Interviewer: The target is a DUF402 domain-containing protein from Bacillota, possibly just one domain of it, and the binder is a nanobody.

Target sequence: MNVDYIDFKTVSLTSKLDTSIGAELQLTQTGKVSVKLPEEWSGFAFLYLNIVIHDPEDKYFVFDITTETVIKLPDDVKEFSEEAMNAGMEIAQDKTFEAIRGISVAMGINELDLSGK

Starting nanobody: DVQLVESGGGLVQAGGSLRLSCAASGFTGDHYIIYWGRQAPGKGREWVSGILVGGGYIAYASSVKGRFTISRDNAKNTLYLQMNNLKPEDTALYYCAKALVNPDGTVDYWGQGTQVTVSS

Co-folded model of the target and the binder:
Amino acid sequence: MNVDYIDFKTVSLTSKLDTSIGAELQLTQTGKVSVKLPEEWSGFAFLYLNIVIHDPEDKYFVFDITTETVIKLPDDVKEFSEEAMNAGMEIAQDKTFEAIRGISVAMGINELDLSGK
Amino acid sequence: DVQLVESGGGLVQAGGSLRLSCAASGFTGDHYIIYWGRQAPGKGREWVSGILVGGGYIAYASSVKGRFTISRDNAKNTLYLQMNNLKPEDTALYYCAKALVNPDGTVDYWGQGTQVTVSS
């Protein structure tokens, strides 16, 4: 299914880094996604992707980001489908990890390779 | 309070033009879609055209592309719909609406509408 990418925004970001760590930092990643649709069908869909990257006990490092990706379905499509979800999620993931890379550089932590790619 | 007030409807012959206005007031600073919808007698609501505020994207239903133009005057907080080459099938109650979208959900607000009647 062809979907149009419309817009992308980071809607929240929080992070913690304890620079006192003297050992190798082991990180895990979790993710959640939700889709929000206006009540009246317009072909717009809003994908919210939350990615949390953290050490298991949240002791030294937490990186928690939520993004919004807006897509538009073709005019002849009258409902949001699993096919649209899959296409939209590919876009949302790519955009989100691109943003993570840029934020990592700005924070000076890009050596940790938070992008997952 | 969110308020949406439409005007500019009326009776027009096929091939004619009308411009609808929507005075929008209420909260600001949200990511939202502001749009025109319509409801013909005995039919469900149909989305016509909208603007994604913040992204600048404009969309049209295929039935009105090339004939209708949506625009916004930010200084007046007013949404417009220029309707050209009107057809009897365009006869409907036209309403403006605002859809607020965030991670927690969506809320849509609707005006009461303005009647457009296109005679053959």

Where is the site?

Designer: On several target strands, including I6, F44 and F46, and a loop running from L37 to S42. Numbering is sequential along each chain, not by an antibody scheme. All structures and binding effects here are computed, not measured.

Interviewer: Binder V101, in CDR3, rests against target F46 and Y48. What is the net effect of V101R?

Designer: A large predicted loss in binding, with no reliable pose. A long, charged side chain probably fits poorly against these aromatic rings.

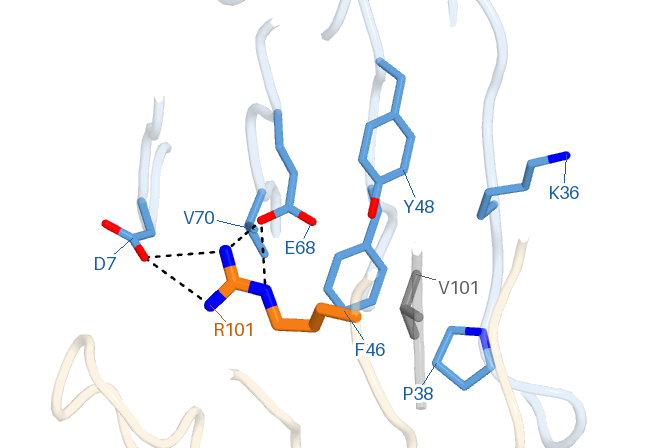
V101R near target F46 and Y48, with the old side chain gray, the new one orange and target residues blue. Here and below, any dashes link polar atoms that lie close in one sampled model; only those that persist from model to model count as bonds in the text.

Interviewer: In CDR2, A59 touches target F44. Would the A59D variant lose grip?

Designer: No, its predicted grip stays about the same. The aspartate forms a salt bridge with target K72 but sits near target D75, which loses its bridge to binder K65. These effects may cancel, and alanine stays.

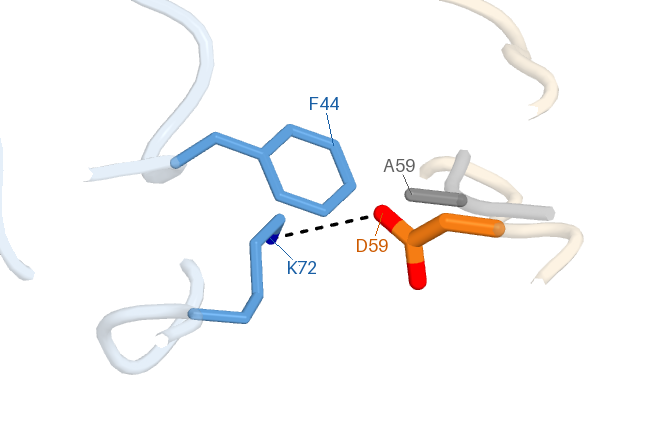
A59D beside target F44 and K72.

Interviewer: CDR3's N102 only grazes target K36 and Y48. Tighter or looser after N102I?

Designer: Far looser, by prediction, and the binder cannot be placed with confidence. Those slight contacts don't explain it.

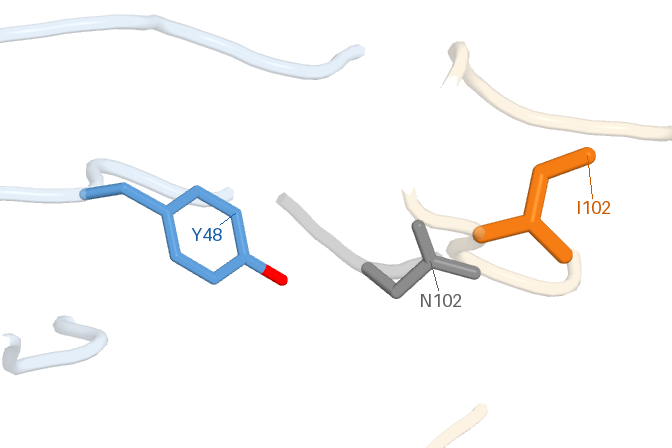
N102I beside target Y48.

Interviewer: Y35, in CDR1, lies against target E40 and hydrogen-bonds to it. What does Y35N do overall?

Designer: It brings a large computed loss, with no dependable pose. Asparagine may be too short to reach the glutamate.

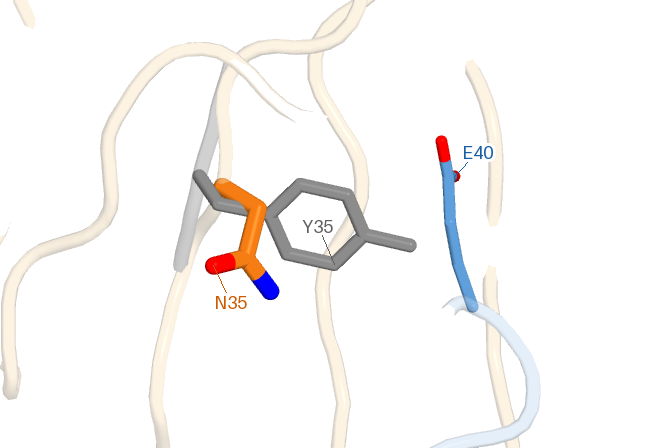
Y35N laid onto the earlier design's pose, beside target E40.

Interviewer: G55, in CDR2, hardly reaches target D7. Would G55T loosen the grip?

Designer: No, the modelled grip tightens, and this variant becomes the incumbent, the design that changes are made on and judged against. Threonine meets target I6 and D7, while binder Y57 gains a hydrogen bond to target D4. It likely fills space that glycine leaves empty.

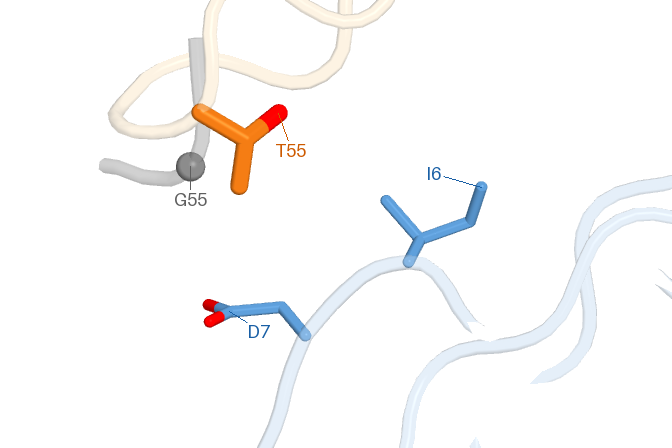
G55T beside target I6 and D7.

Interviewer: Back to binder N102, at the fringe of target K36 and Y48. Tighter or looser with N102T?

Designer: Neither, really, in the prediction, so asparagine stays. The faint contacts persist, though binder T106 leaves target P38. Since threonine is tolerated and isoleucine isn't, this position may need something small and polar.

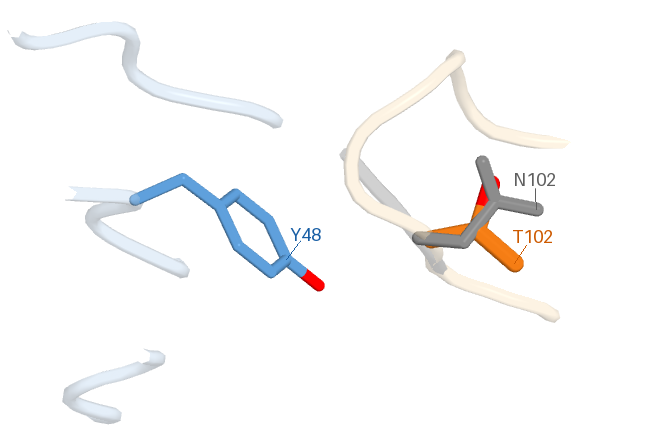
N102T beside target Y48.

Interviewer: CDR3's A99 sits against target P38. What is the net effect of A99L?

Designer: A large predicted loss, and no convincing complex. There is probably room for a methyl group against the proline, but not for leucine.

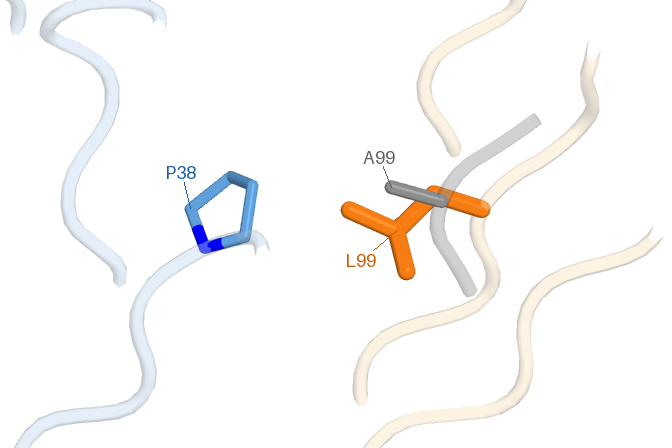
A99L beside target P38.

Interviewer: Y57, in CDR2, hydrogen-bonds to target D4 and contacts I6, F44 and K72. Would Y57L lose grip?

Designer: Yes, the predicted grip loosens greatly, leaving the pose uncertain. Leucine has neither the hydroxyl nor the flat ring, and either could matter.

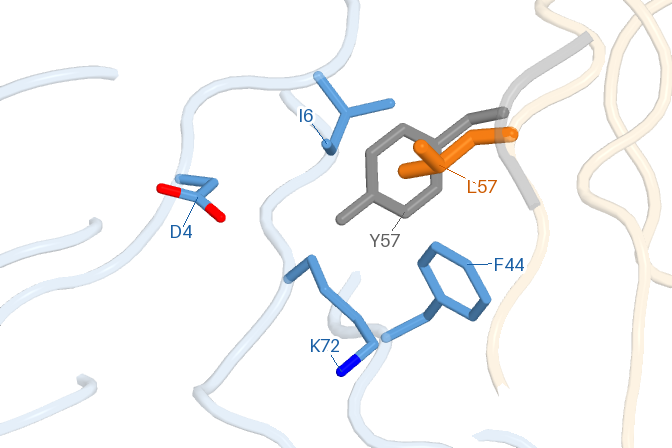
Y57L among target D4, I6, F44 and K72.

Interviewer: In the incumbent, binder Y35 simply rests on target E40. Tighter or looser after Y35H?

Designer: Predicted binding is about level, so tyrosine remains. Histidine hydrogen-bonds to E40, suggesting a polar ring can reach where asparagine cannot. Elsewhere, one backbone hydrogen bond is traded for another, and binder T106 loses packing against the target loop.

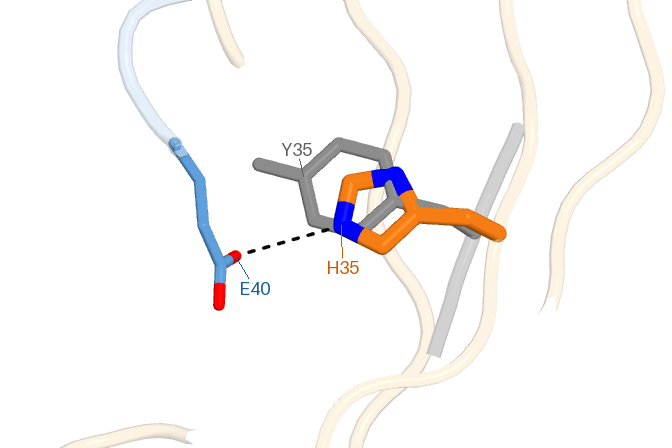
Y35H beside target E40.

Interviewer: P103, in CDR3, leans on target Y48. What is the net result of P103S?

Designer: Essentially no computed effect, and proline stays. Serine keeps the contact, so the proline ring seems dispensable.

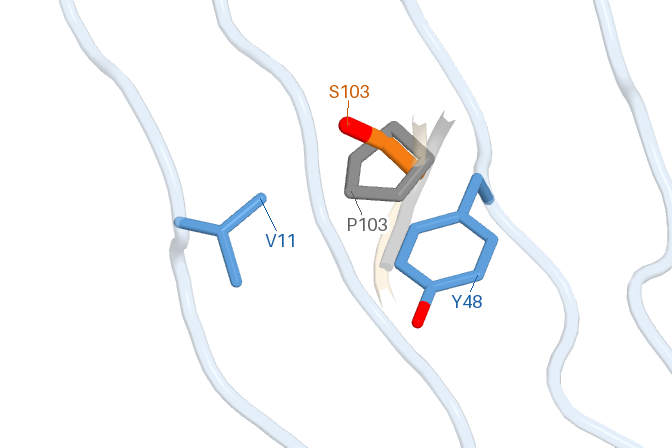
P103S near target V11 and Y48.

Interviewer: G105, also in CDR3, brushes target K36. Would G105Y cost any grip?

Designer: No, the expected grip is much the same, and glycine stays. Tyrosine also just brushes K36, so its bulk apparently goes unused. Binder T106 loses contact with target P38.

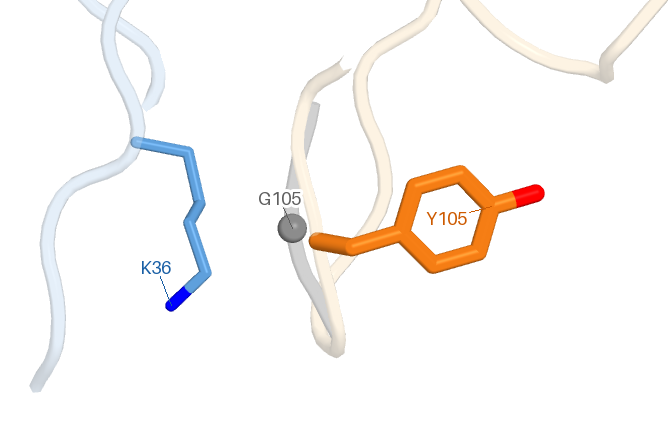
G105Y beside target K36.

Interviewer: CDR2's L52 nestles among target I6, F44, F46 and V70. Tighter or looser after L52Y?

Designer: Tighter, by prediction, and it joins G55T in the incumbent. Tyrosine keeps those contacts and also reaches target D7, hydrogen-bonding to it, while binder Y57 settles against target D4. A ring tipped with a hydroxyl seems to suit a hydrophobic patch with an acidic edge.

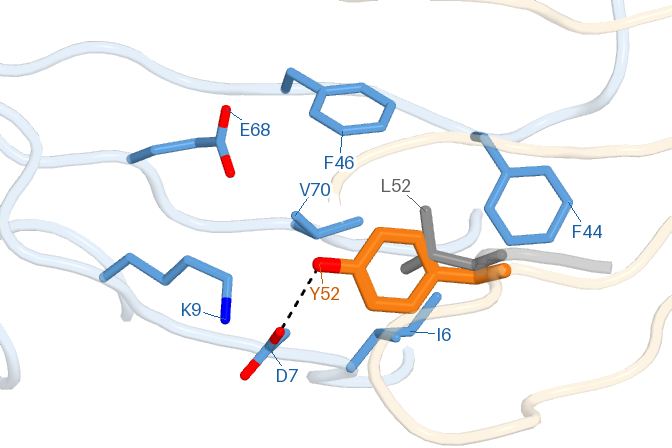
L52Y among target I6, D7, F44, F46 and V70.

Interviewer: Binder Y57 now touches target D4, I6, F44 and K72, still hydrogen-bonding to D4. What is the net effect of Y57K?

Designer: A predicted loss. Lysine keeps I6 and F44 but gives up D4 and K72, although binder W47 gains contact with target W41. Its flexible chain probably replaces the ring only partly, and its charge may be unwelcome near K72.

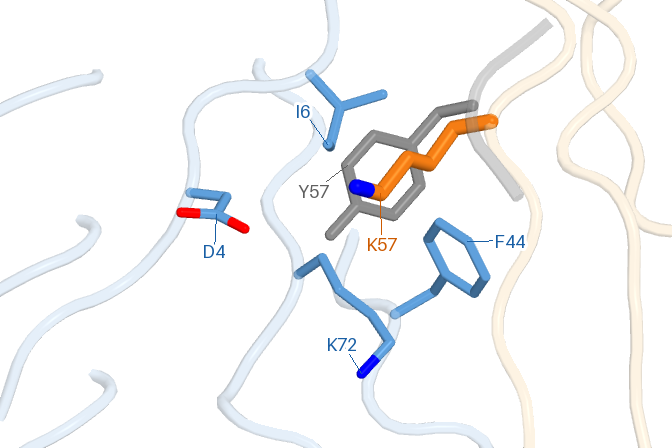
Y57K among target D4, I6, F44 and K72.

Interviewer: Binder Y52 covers that hydrophobic patch and bonds to target D7. Would Y52S lose grip?

Designer: Yes, the modelled grip is far looser, with no trustworthy pose. Leucine and tyrosine both cover the patch, while serine presumably leaves it bare and cannot reach D7.

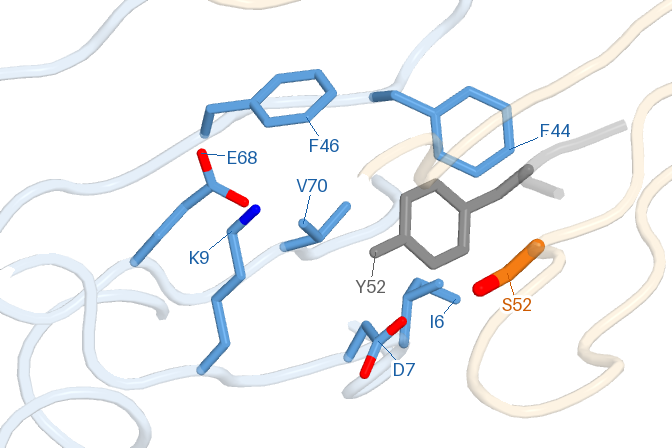
Y52S among target I6, D7, F44, F46 and V70.

Interviewer: Binder V101 currently contacts target F46. Tighter or looser with V101L?

Designer: Looser, as computed. Leucine still touches F46, but binder D108 loses a backbone hydrogen bond to target E39. The extra bulk may nudge CDR3 out of position.

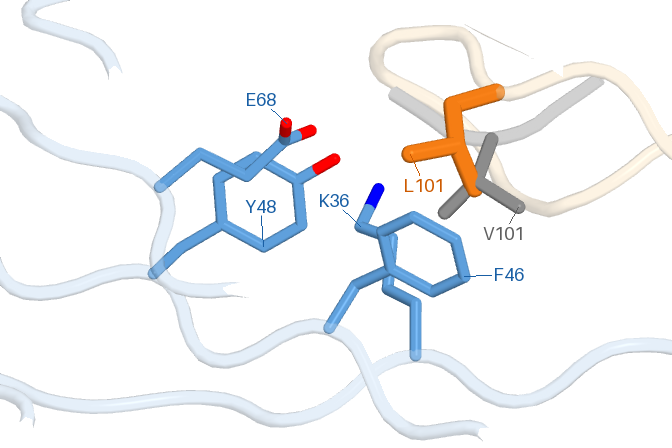
V101L near target K36, F46 and Y48.

Interviewer: CDR3's T106 touches target L37 and P38 and hydrogen-bonds to the L37 backbone. What does T106I do overall?

Designer: It gives a predicted gain and enters the incumbent. Isoleucine loses that bond but spans target K36, L37, P38 and F46. Binder N102 and P103 gain backbone hydrogen bonds to K36, and binder D108 meets P38. Together these apparently outweigh lost contacts with target K9 and Y48, including binder D30's salt bridge to K9.

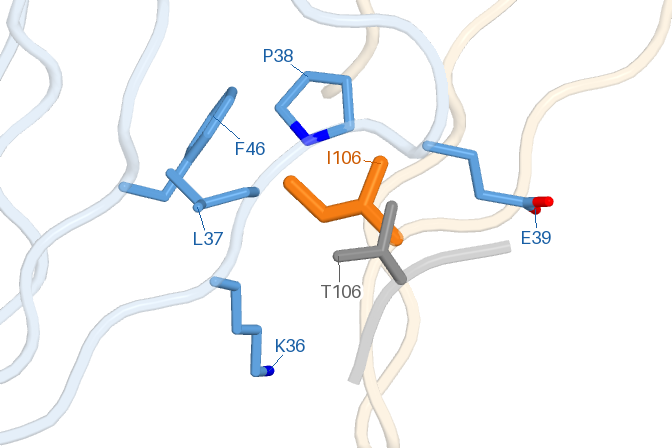
T106I among target K36, L37, P38 and F46.

Interviewer: I33, in CDR1, lies against target F44 and F46. Would I33L lose grip?

Designer: Yes, the predicted grip loosens. Leucine keeps only F44, binder Y35 loses target E40, and binder N102 loses its bond to target K36. These side chains are isomers, so the branching likely matters.

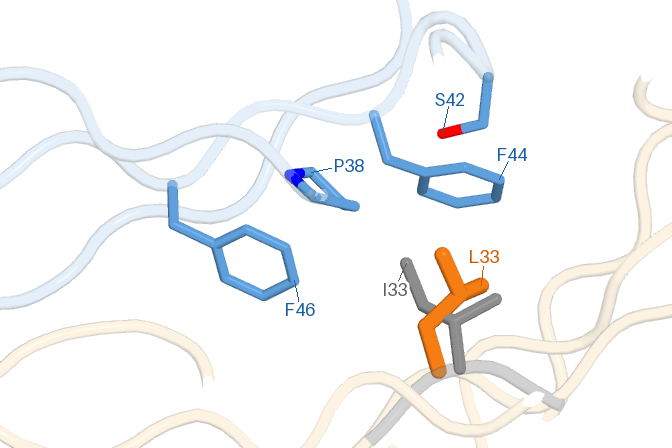
I33L near target F44 and F46.

Interviewer: CDR3's D108 contacts target P38 and E39 and hydrogen-bonds to the backbone of E39 and E40, despite E39's like charge. Tighter or looser after D108E?

Designer: Far looser, in the prediction. Glutamate keeps the packing but only part of the hydrogen bonding. Binder Y35 loses target E40 and binder H31 stops packing against target E68, though contacts with target K9 return. With charge unchanged, the added length probably disrupts a close fit to the loop.

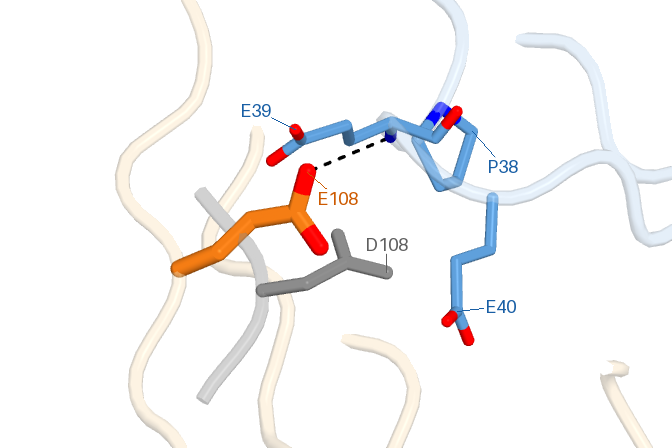
D108E beside target P38, E39 and E40.

Interviewer: Which design ranks best overall?

Designer: The one carrying G55T, L52Y and T106I. It is predicted to bind far better than the start, with a confidently modelled interface.

Final nanobody: DVQLVESGGGLVQAGGSLRLSCAASGFTGDHYIIYWGRQAPGKGREWVSGIYVGTGYIAYASSVKGRFTISRDNAKNTLYLQMNNLKPEDTALYYCAKALVNPDGIVDYWGQGTQVTVSS

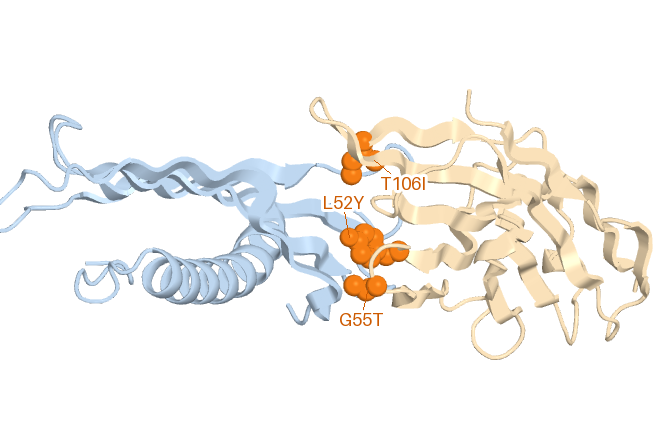
The final complex, with the target pale blue, the binder pale orange and side chains that differ from the start as orange spheres.

Interviewer: So what does this target want from a binder?

Designer: The predictions favor covering its hydrophobic strands while hydrogen-bonding to the acids around them. That means tyrosines at binder positions 52 and 57, reaching target D7 and D4, with threonine at 55 alongside. Around target F46, they favor the binder's beta-branched I33, V101 and I106.

Against the target loop, they favor a small residue at binder position 99, a polar ring at 35 and aspartate at 108. Position 102 seems to want something small and polar, while 103 and 105 tolerate the changes tried.

They argue against arginine at 101, added bulk at 99 or 101, isoleucine at 102, small side chains at 35 or 52, and removing the ring at 57. Even conservative changes at 33 and 108 weaken predicted binding, so shape appears to matter along with chemical class.